Engineer: The target is a cytosolic fatty-acid binding protein domain-containing protein from Diphyllobothriidae, possibly just one domain of it.

Target sequence: MDAFVGSWKLENSVGYEDYLARIGVGLITRKALNGVKPTLTISLLGEKYVMKEESKIKSTVTVFEMGVPFDELTPAGQPVKSVITLEGLEMKQVQTGPLKKIEITRVVDGANLKTVIRVDEITCQRTYMRLM

Starting nanobody, numbered sequentially like the target: EVQLQASGGGLVQAGGSLRLSCAASGSDFTLFYGAWYRQSPGKERELVAKSLGDLTSYADSVKGRFTISNDAAKNTVDLQMNSLKPEDTAVYYCNAEIITGPRSTGPVEKVWGQGTQVTVSS

A model of the two together, with the target as the first chain:
């Protein structure tokens, strides 16, 4: 878990617009979201974790415990149940809504945090660079 | 409703130490972010230190002398100030961000404490 702690700046994104469209984000909004490079900060808070993602147009904060289900909204504003776990070197997140299951895997590889989002046949890859 | 209470200010000789404490009170909240600001007469309020969980950042003028700590169990955000200088004289304000209720995400509330005076004599 220590490898994930820190601040990470989005460097590269592939398939994000397709992902956003699949989950129901409208054209104007998904263009705006795909056009920003947010900073993701992960930190410890006792036995909980804080995950904050910030950009010019949006900020989100999640405080969670590993393995404990929590409620959140997708980028389309739809409610899902979410669980985040550590499985080996991977941080895995499963979001379960009424219609879709979204799987998110995060791995730290050197100075990069690599995120893969899967929904249906769509795969989105986002790579963040560690900030010093 | 969550309220912040700042304490620990006072008069101290240059080279001395003070510990400011910012305690959040209320029910069903999680404090995940804390910050300390200061304001001298005739100047704008400036950020001194901030903490998102256990990740911290400091103004250049206080690095190595001040330490911020965020204690989730006590719901406090403290500022340990060592090697104090006359230019550290100011009113210090704490700021926190919290999530209310049992949710892991949701509405973030930003709360300010009352100022506490720190005076460093030469």
């Amino acid at each position: 878990m220590d490898a994930f702690v820190g601040s990470w700046k989005l460097e590269n994104s592939v398939g994000y617009e397709d992902y956003l469209a699949r989950i129901g984000v409208g054209l104007i909004t998904r263009k705006a979201l795909n056009g920003v490079k947010p900073t993701l900060t992960i930190s410890l808070l006792g036995e909980k974790y804080v995950m904050k993602e910030e950009s010019k147009i949006k900020s989100t904060v999640t405080v969670f415990e590993m393995g404990v289900p929590f409620d959140e909204l997708t980028p389309a504003g739809q409610p899902v149940k979410s669980v985040i776990t550590l499985e080996g070197l991977e941080m895995k997140q499963v979001q379960t809504g009424p219609l879709k299951k979204i799987e998110i895997t995060r791995v730290v590889d050197g100075a990069n945090l690599k995120t893969v989002i899967r929904v249906d046949e769509i795969t989105c890859q986002r790579t963040y660079m560690r900030l010093m | 409703e969550v309220q912040l209470q700042a304490s620990g200010g006072g008069l101290v000789q240059a080279g001395g130490s003070l510990r400011l404490s910012c305690a959040a009170s209320g029910s069903d909240f999680t404090l995940f972010y804390g910050a300390w600001y200061r304001q001298s007469p005739g100047k704008e309020r400036e950020l001194v230190a901030k903490s998102l969980g256990d990740l911290t950042s400091y103004a250049d003028s206080v690095k190595g002398r001040f330490t911020i700590s965020n204690d989730a169990a006590k719901n406090t955000v403290d500022l340990q100030m060592n090697s104090l200088k006359p230019e550290d004289t100011a009113v210090y304000y704490c700021n926190a961000e919290i999530i209310t209720g049992p949710r892991s995400t949701g509405p973030v509330e930003k709360v300010w404490g009352q100022g506490t005076q720190v005076t460093v004599s030469s």

Analyst: All structures and effects here are predictions, and none comes from a measurement.

Engineer: The first mutation is D54->R in the binder's CDR2. The aspartate rests against target L44 and hydrogen-bonds to its backbone. How does arginine fare?

Analyst: The calculation favors it, so it becomes the template. R54 keeps the packing and backbone pairing with target L44, and both it and binder L55 gain hydrogen bonds involving the backbone at target S43. Binder F32 loses touch with target V63, but a better fit along the strand probably outweighs that.

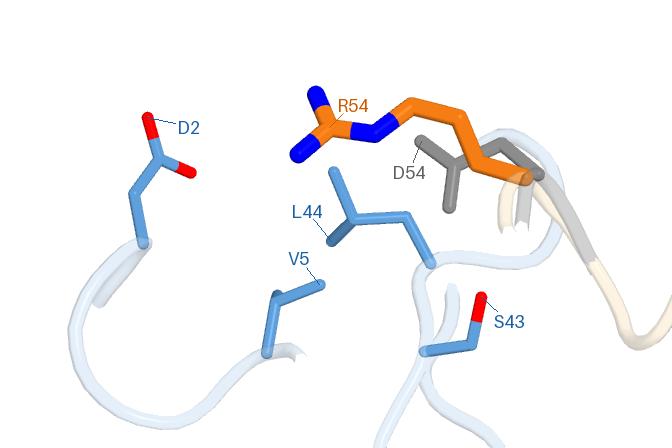
D54->R beside target D2, V5, S43 and L44, with the old side chain gray, the new one orange and target residues blue. Each close-up shows one of several predicted models, with close polar atoms joined by dashes; some don't hold up in repeat predictions, and the text doesn't count them.

Engineer: Binder L52, also in CDR2, lies against target T41 and K52, with a backbone hydrogen bond to S43. What about L52->K?

Analyst: It is strongly disfavored, and no reliable pose emerges. A positive charge beside the target's own K52, in place of hydrophobic packing, is a plausible cause.

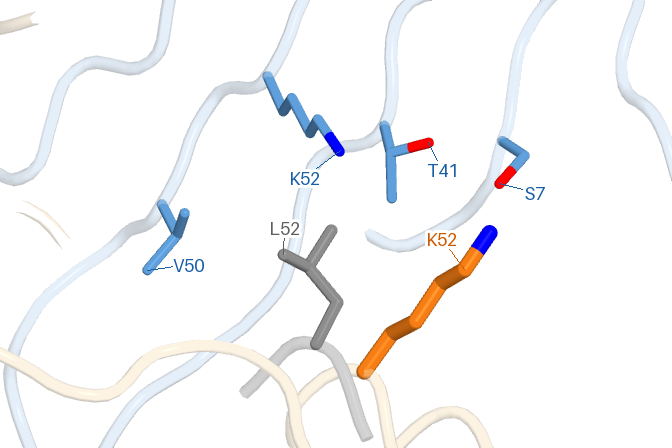
L52->K with target S7, T41, V50 and K52.

Engineer: In CDR3, binder T105 touches target T62 and hydrogen-bonds to the backbone of D71. What does T105->W do?

Analyst: The calculation disfavors it. Tryptophan keeps the hydrogen bond but lies on target D71, E72 and L73 instead of T62, while binder I99 loses target V63. The bulky ring may shift the loop away from its hydrophobic contact.

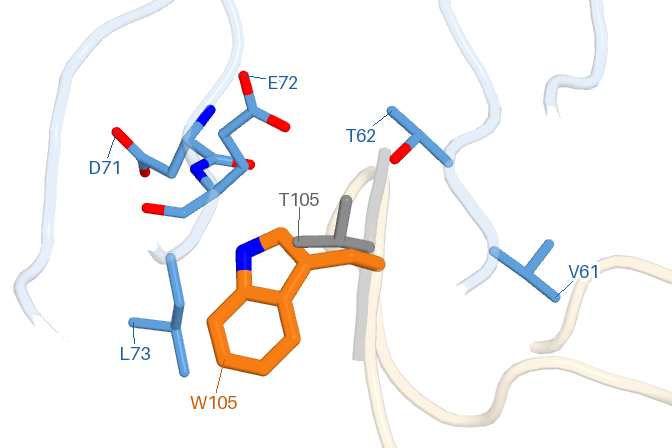
T105->W with target V61, T62, D71, E72 and L73.

Engineer: Binder F32 in CDR1 sits on target V50 and V61. How does F32->L compare?

Analyst: This variant is heavily disfavored, with no dependable binding geometry predicted. Leucine is still hydrophobic, so the two valines may need the reach and flat face of a ring.

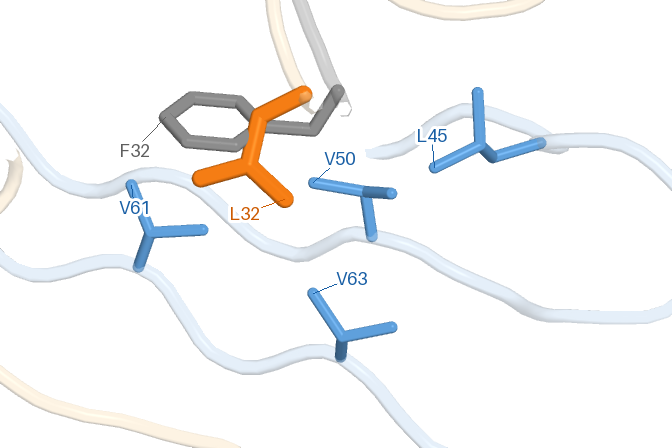
F32->L with target L45, V50, V61 and V63.

Engineer: Binder S104 in CDR3 pairs backbones with target V63, makes a further hydrogen bond to that backbone and touches F70. And S104->R?

Analyst: That is disfavored by the calculation. The backbone pairing survives, arginine lies on target V63 and F70, and binder T105 picks up target E72. However, the extra hydrogen bond goes, and the new charge approaches target K48, which probably repels it.

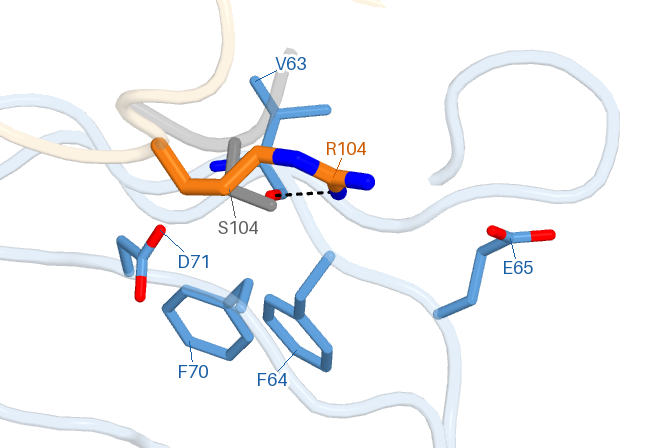
S104->R with target V63, F64, E65, F70 and D71.

Engineer: Back at binder position 52, the leucine contacts target T41 and K52. What happens with L52->F?

Analyst: Phenylalanine is favored and joins R54 in the template. It keeps those contacts and the backbone hydrogen bond, and adds packing against target S43 and V50. The broad ring seems to cover these neighboring strands more fully.

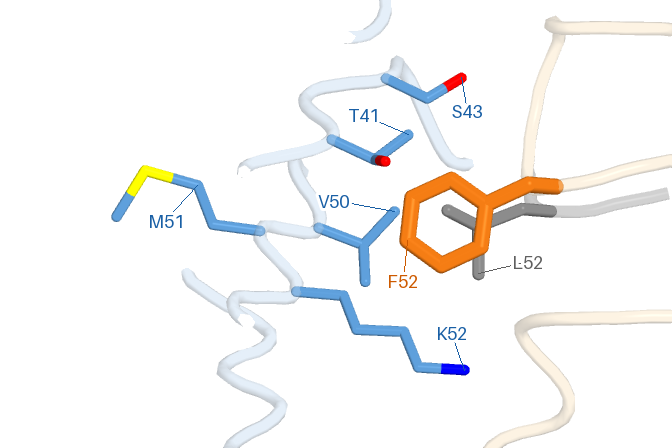
L52->F with target T41, S43, V50, M51 and K52.

Engineer: Binder T30 in CDR1 leans on target V63. Does T30->I change anything?

Analyst: The calculation is essentially indifferent, so threonine stays. Isoleucine touches the same valine, suggesting that either branched side chain supplies enough surface.

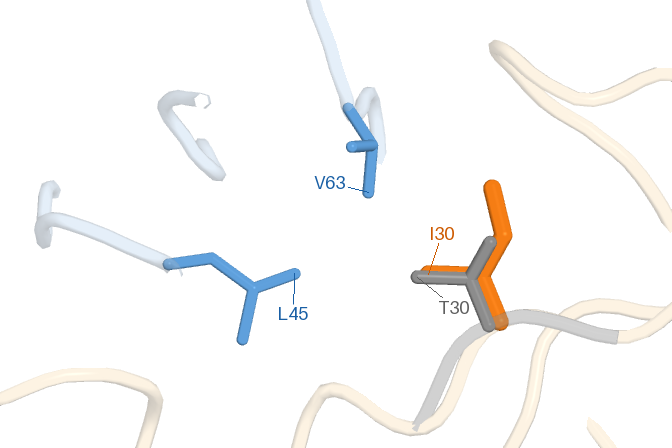
T30->I with target L45 and V63.

Engineer: Binder G53 in CDR2 only grazes target S43, L44 and L45. What about G53->W?

Analyst: It is disfavored by a wide margin. Tryptophan presses against all three, plus target K48, Y49 and V50, yet more contact need not mean a better fit. It may crowd the strand that CDR2 pairs with, or strain a turn that relies on glycine's flexibility.

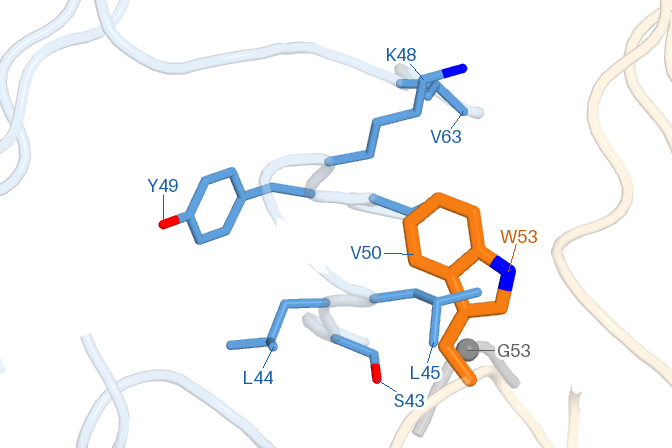
G53->W with target S43, L44, L45, K48, Y49, V50 and V63.

Engineer: Binder L31 in CDR1 just brushes target L45. How does L31->E come out?

Analyst: The calculation disfavors it. Glutamate makes the same marginal contact, so the contacts do not explain the loss.

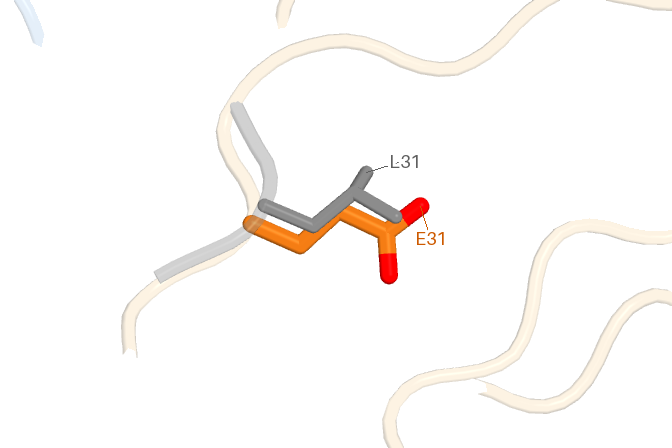
L31->E, with no target residue near enough to draw.

Engineer: And L31->F, putting a ring at that same glancing contact?

Analyst: It too is disfavored, and the ring scarcely reaches target L45. Since charged and aromatic replacements both lose, leucine may help shape CDR1 itself, though that is conjecture.

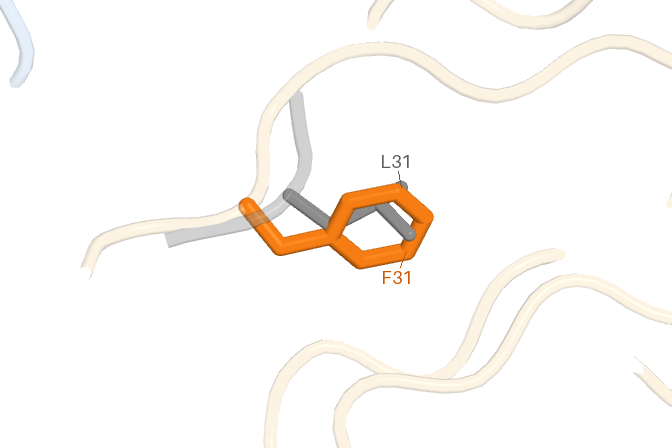
L31->F, with no target residue within drawing range.

Engineer: What about F32->Y, at the binder ring lying on target V50 and V61?

Analyst: It is neither favored nor disfavored, and the template keeps phenylalanine. Tyrosine covers both valines, which supports the idea that the ring matters and the hydroxyl is merely tolerated.

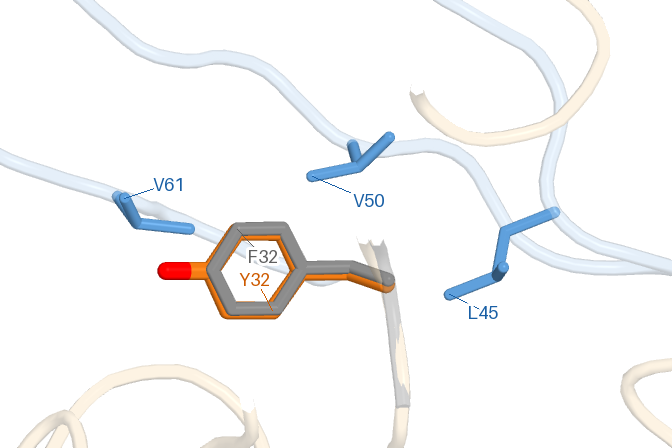
F32->Y with target L45, V50 and V61.

Engineer: Binder I99 in CDR3 nestles against target V61 and V63. What does I99->L give?

Analyst: The calculation favors this mutation, and it is carried forward. Leucine touches the same valines, but the surroundings adjust. Binder F32 reaches target L45, binder F52 reaches target I42, and binder T105 hydrogen-bonds to the backbone of target V61, although binder S104 gives up its extra hydrogen bond to V63. Moving the side chain's branch point may let the loops settle more snugly.

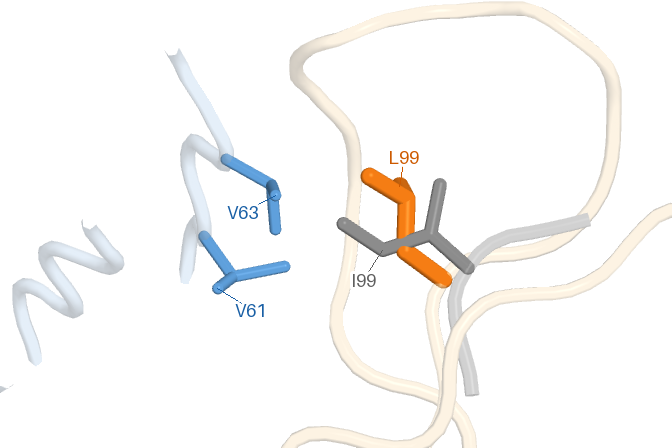
I99->L with target V61 and V63.

Engineer: Binder F52 now spans target T41, I42, S43, V50 and K52. What if F52->L restores the original residue?

Analyst: The reversal is disfavored. Leucine keeps the backbone hydrogen bond but no longer packs against target I42 or S43, and binder V108 loses target K52. The ring's wider coverage appears to matter in this template as well.

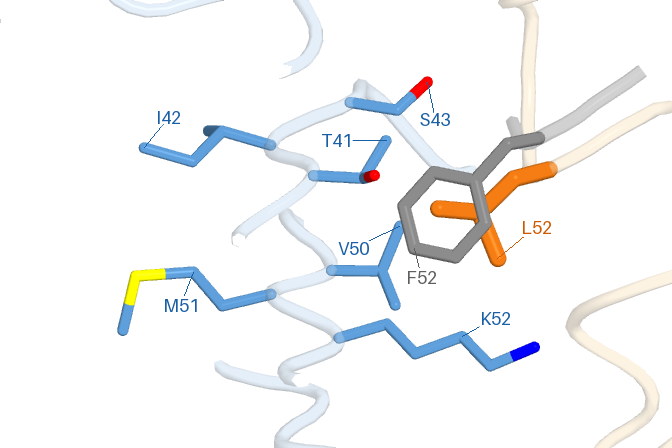
F52->L with target T41, I42, S43, V50, M51 and K52.

Engineer: Binder S57 in CDR2 has no consistent contact with the target. What about S57->N?

Analyst: The calculation sees little difference, so serine remains. Asparagine only skims target M132, probably too lightly to count.

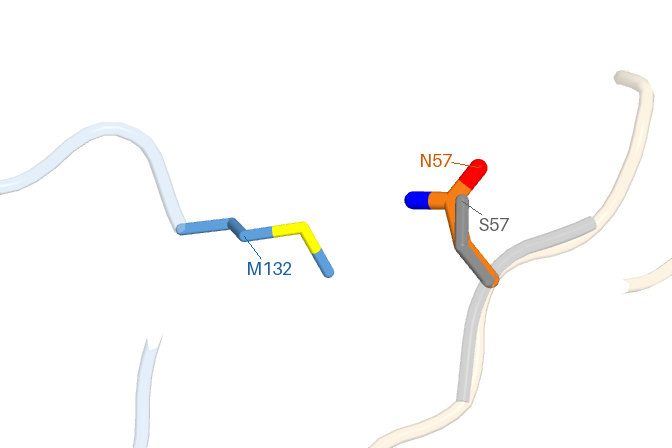
S57->N with target M132.

Engineer: Binder F32 now covers target L45, V50 and V61. How does F32->S fare?

Analyst: Serine is disfavored by the calculation. It hardly reaches any of the three, while binder F52 loses target I42 and binder L99 loses both valines. The ring seems to support its neighbors' packing. Size alone cannot explain why leucine suffered a larger drop, though that was on an earlier template.

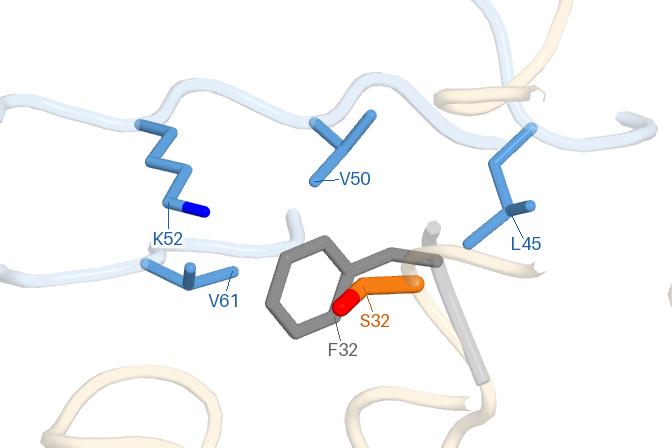
F32->S with target L45, V50, K52 and V61.

Engineer: Binder G106 in CDR3 forms a backbone-to-backbone hydrogen bond with target V61. What follows from G106->H?

Analyst: The calculation strongly disfavors it. The bond disappears, leaving histidine in faint contact with V61. Binder F32 loses target L45, binder F52 loses target I42, and binder R54 loses a salt bridge that the template makes with target D2. Glycine probably permits a close backbone approach, and blocking it may tilt the whole binder.

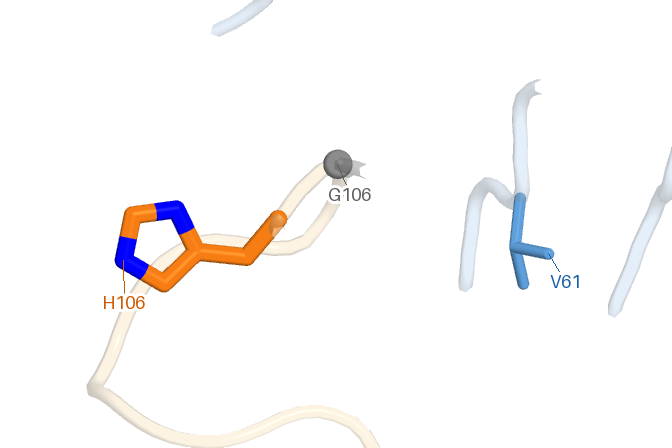
G106->H with target V61.

Engineer: Binder S104 still pairs with the backbone of target V63 and touches F70. What about S104->D?

Analyst: The result is about even, so serine is retained. Aspartate preserves both contacts. Together with the arginine variant, this suggests that the position works mainly through its backbone and accepts a short acidic side chain more readily than a long basic one.

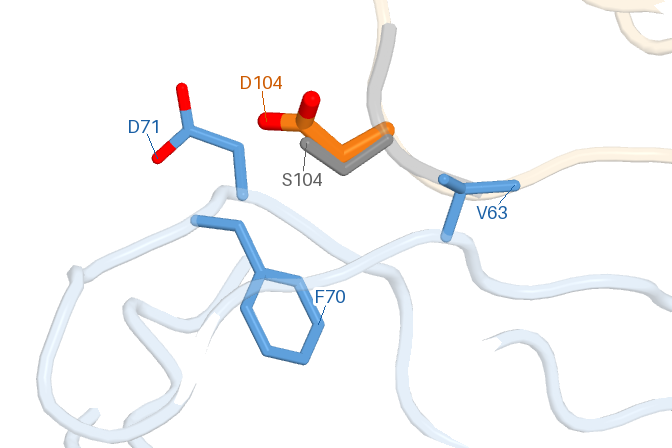
S104->D with target V63, F70 and D71.

Engineer: Which design comes out best overall?

Analyst: The one carrying D54->R, L52->F and I99->L. The calculation favors it greatly over the start and predicts its interface with confidence.

Final sequence: EVQLQASGGGLVQAGGSLRLSCAASGSDFTLFYGAWYRQSPGKERELVAKSFGRLTSYADSVKGRFTISNDAAKNTVDLQMNSLKPEDTAVYYCNAEILTGPRSTGPVEKVWGQGTQVTVSS

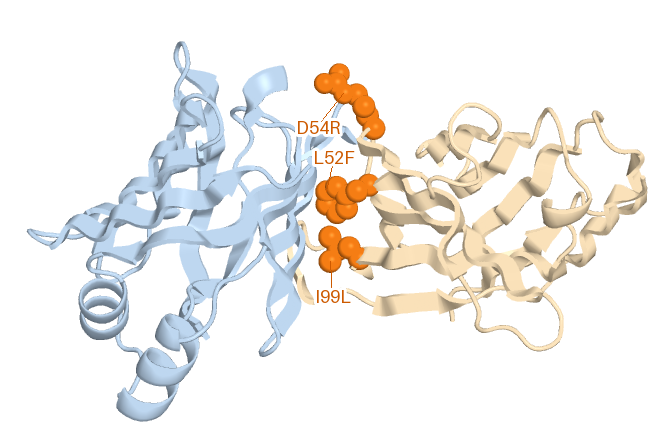
The final complex, with the target pale blue, the binder pale orange and the side chains that differ from the start as orange spheres.

Engineer: So what does this target want from a binder?

Analyst: The predictions favor covering its hydrophobic patch of L45, V50, V61 and V63 while pairing backbones on either side. On the binder, that means phenylalanine or tyrosine at 32, phenylalanine at 52 and leucine at 99. CDR2 follows target S43 and L44, with arginine at binder position 54 also reaching target D2. CDR3 pairs with target V63 through a short residue at binder position 104, and with target V61 through binder G106. Binder E97 adds a salt bridge to target K52, though no variant tests it.

Binder positions 30 and 57 tolerate the modest changes tried, while 31 does best as leucine. The predictions argue against replacing glycine 53 or 106 with bulky residues, removing the ring at 32, putting tryptophan at 105, or placing positive charges at 52 or 104, near the target's lysines.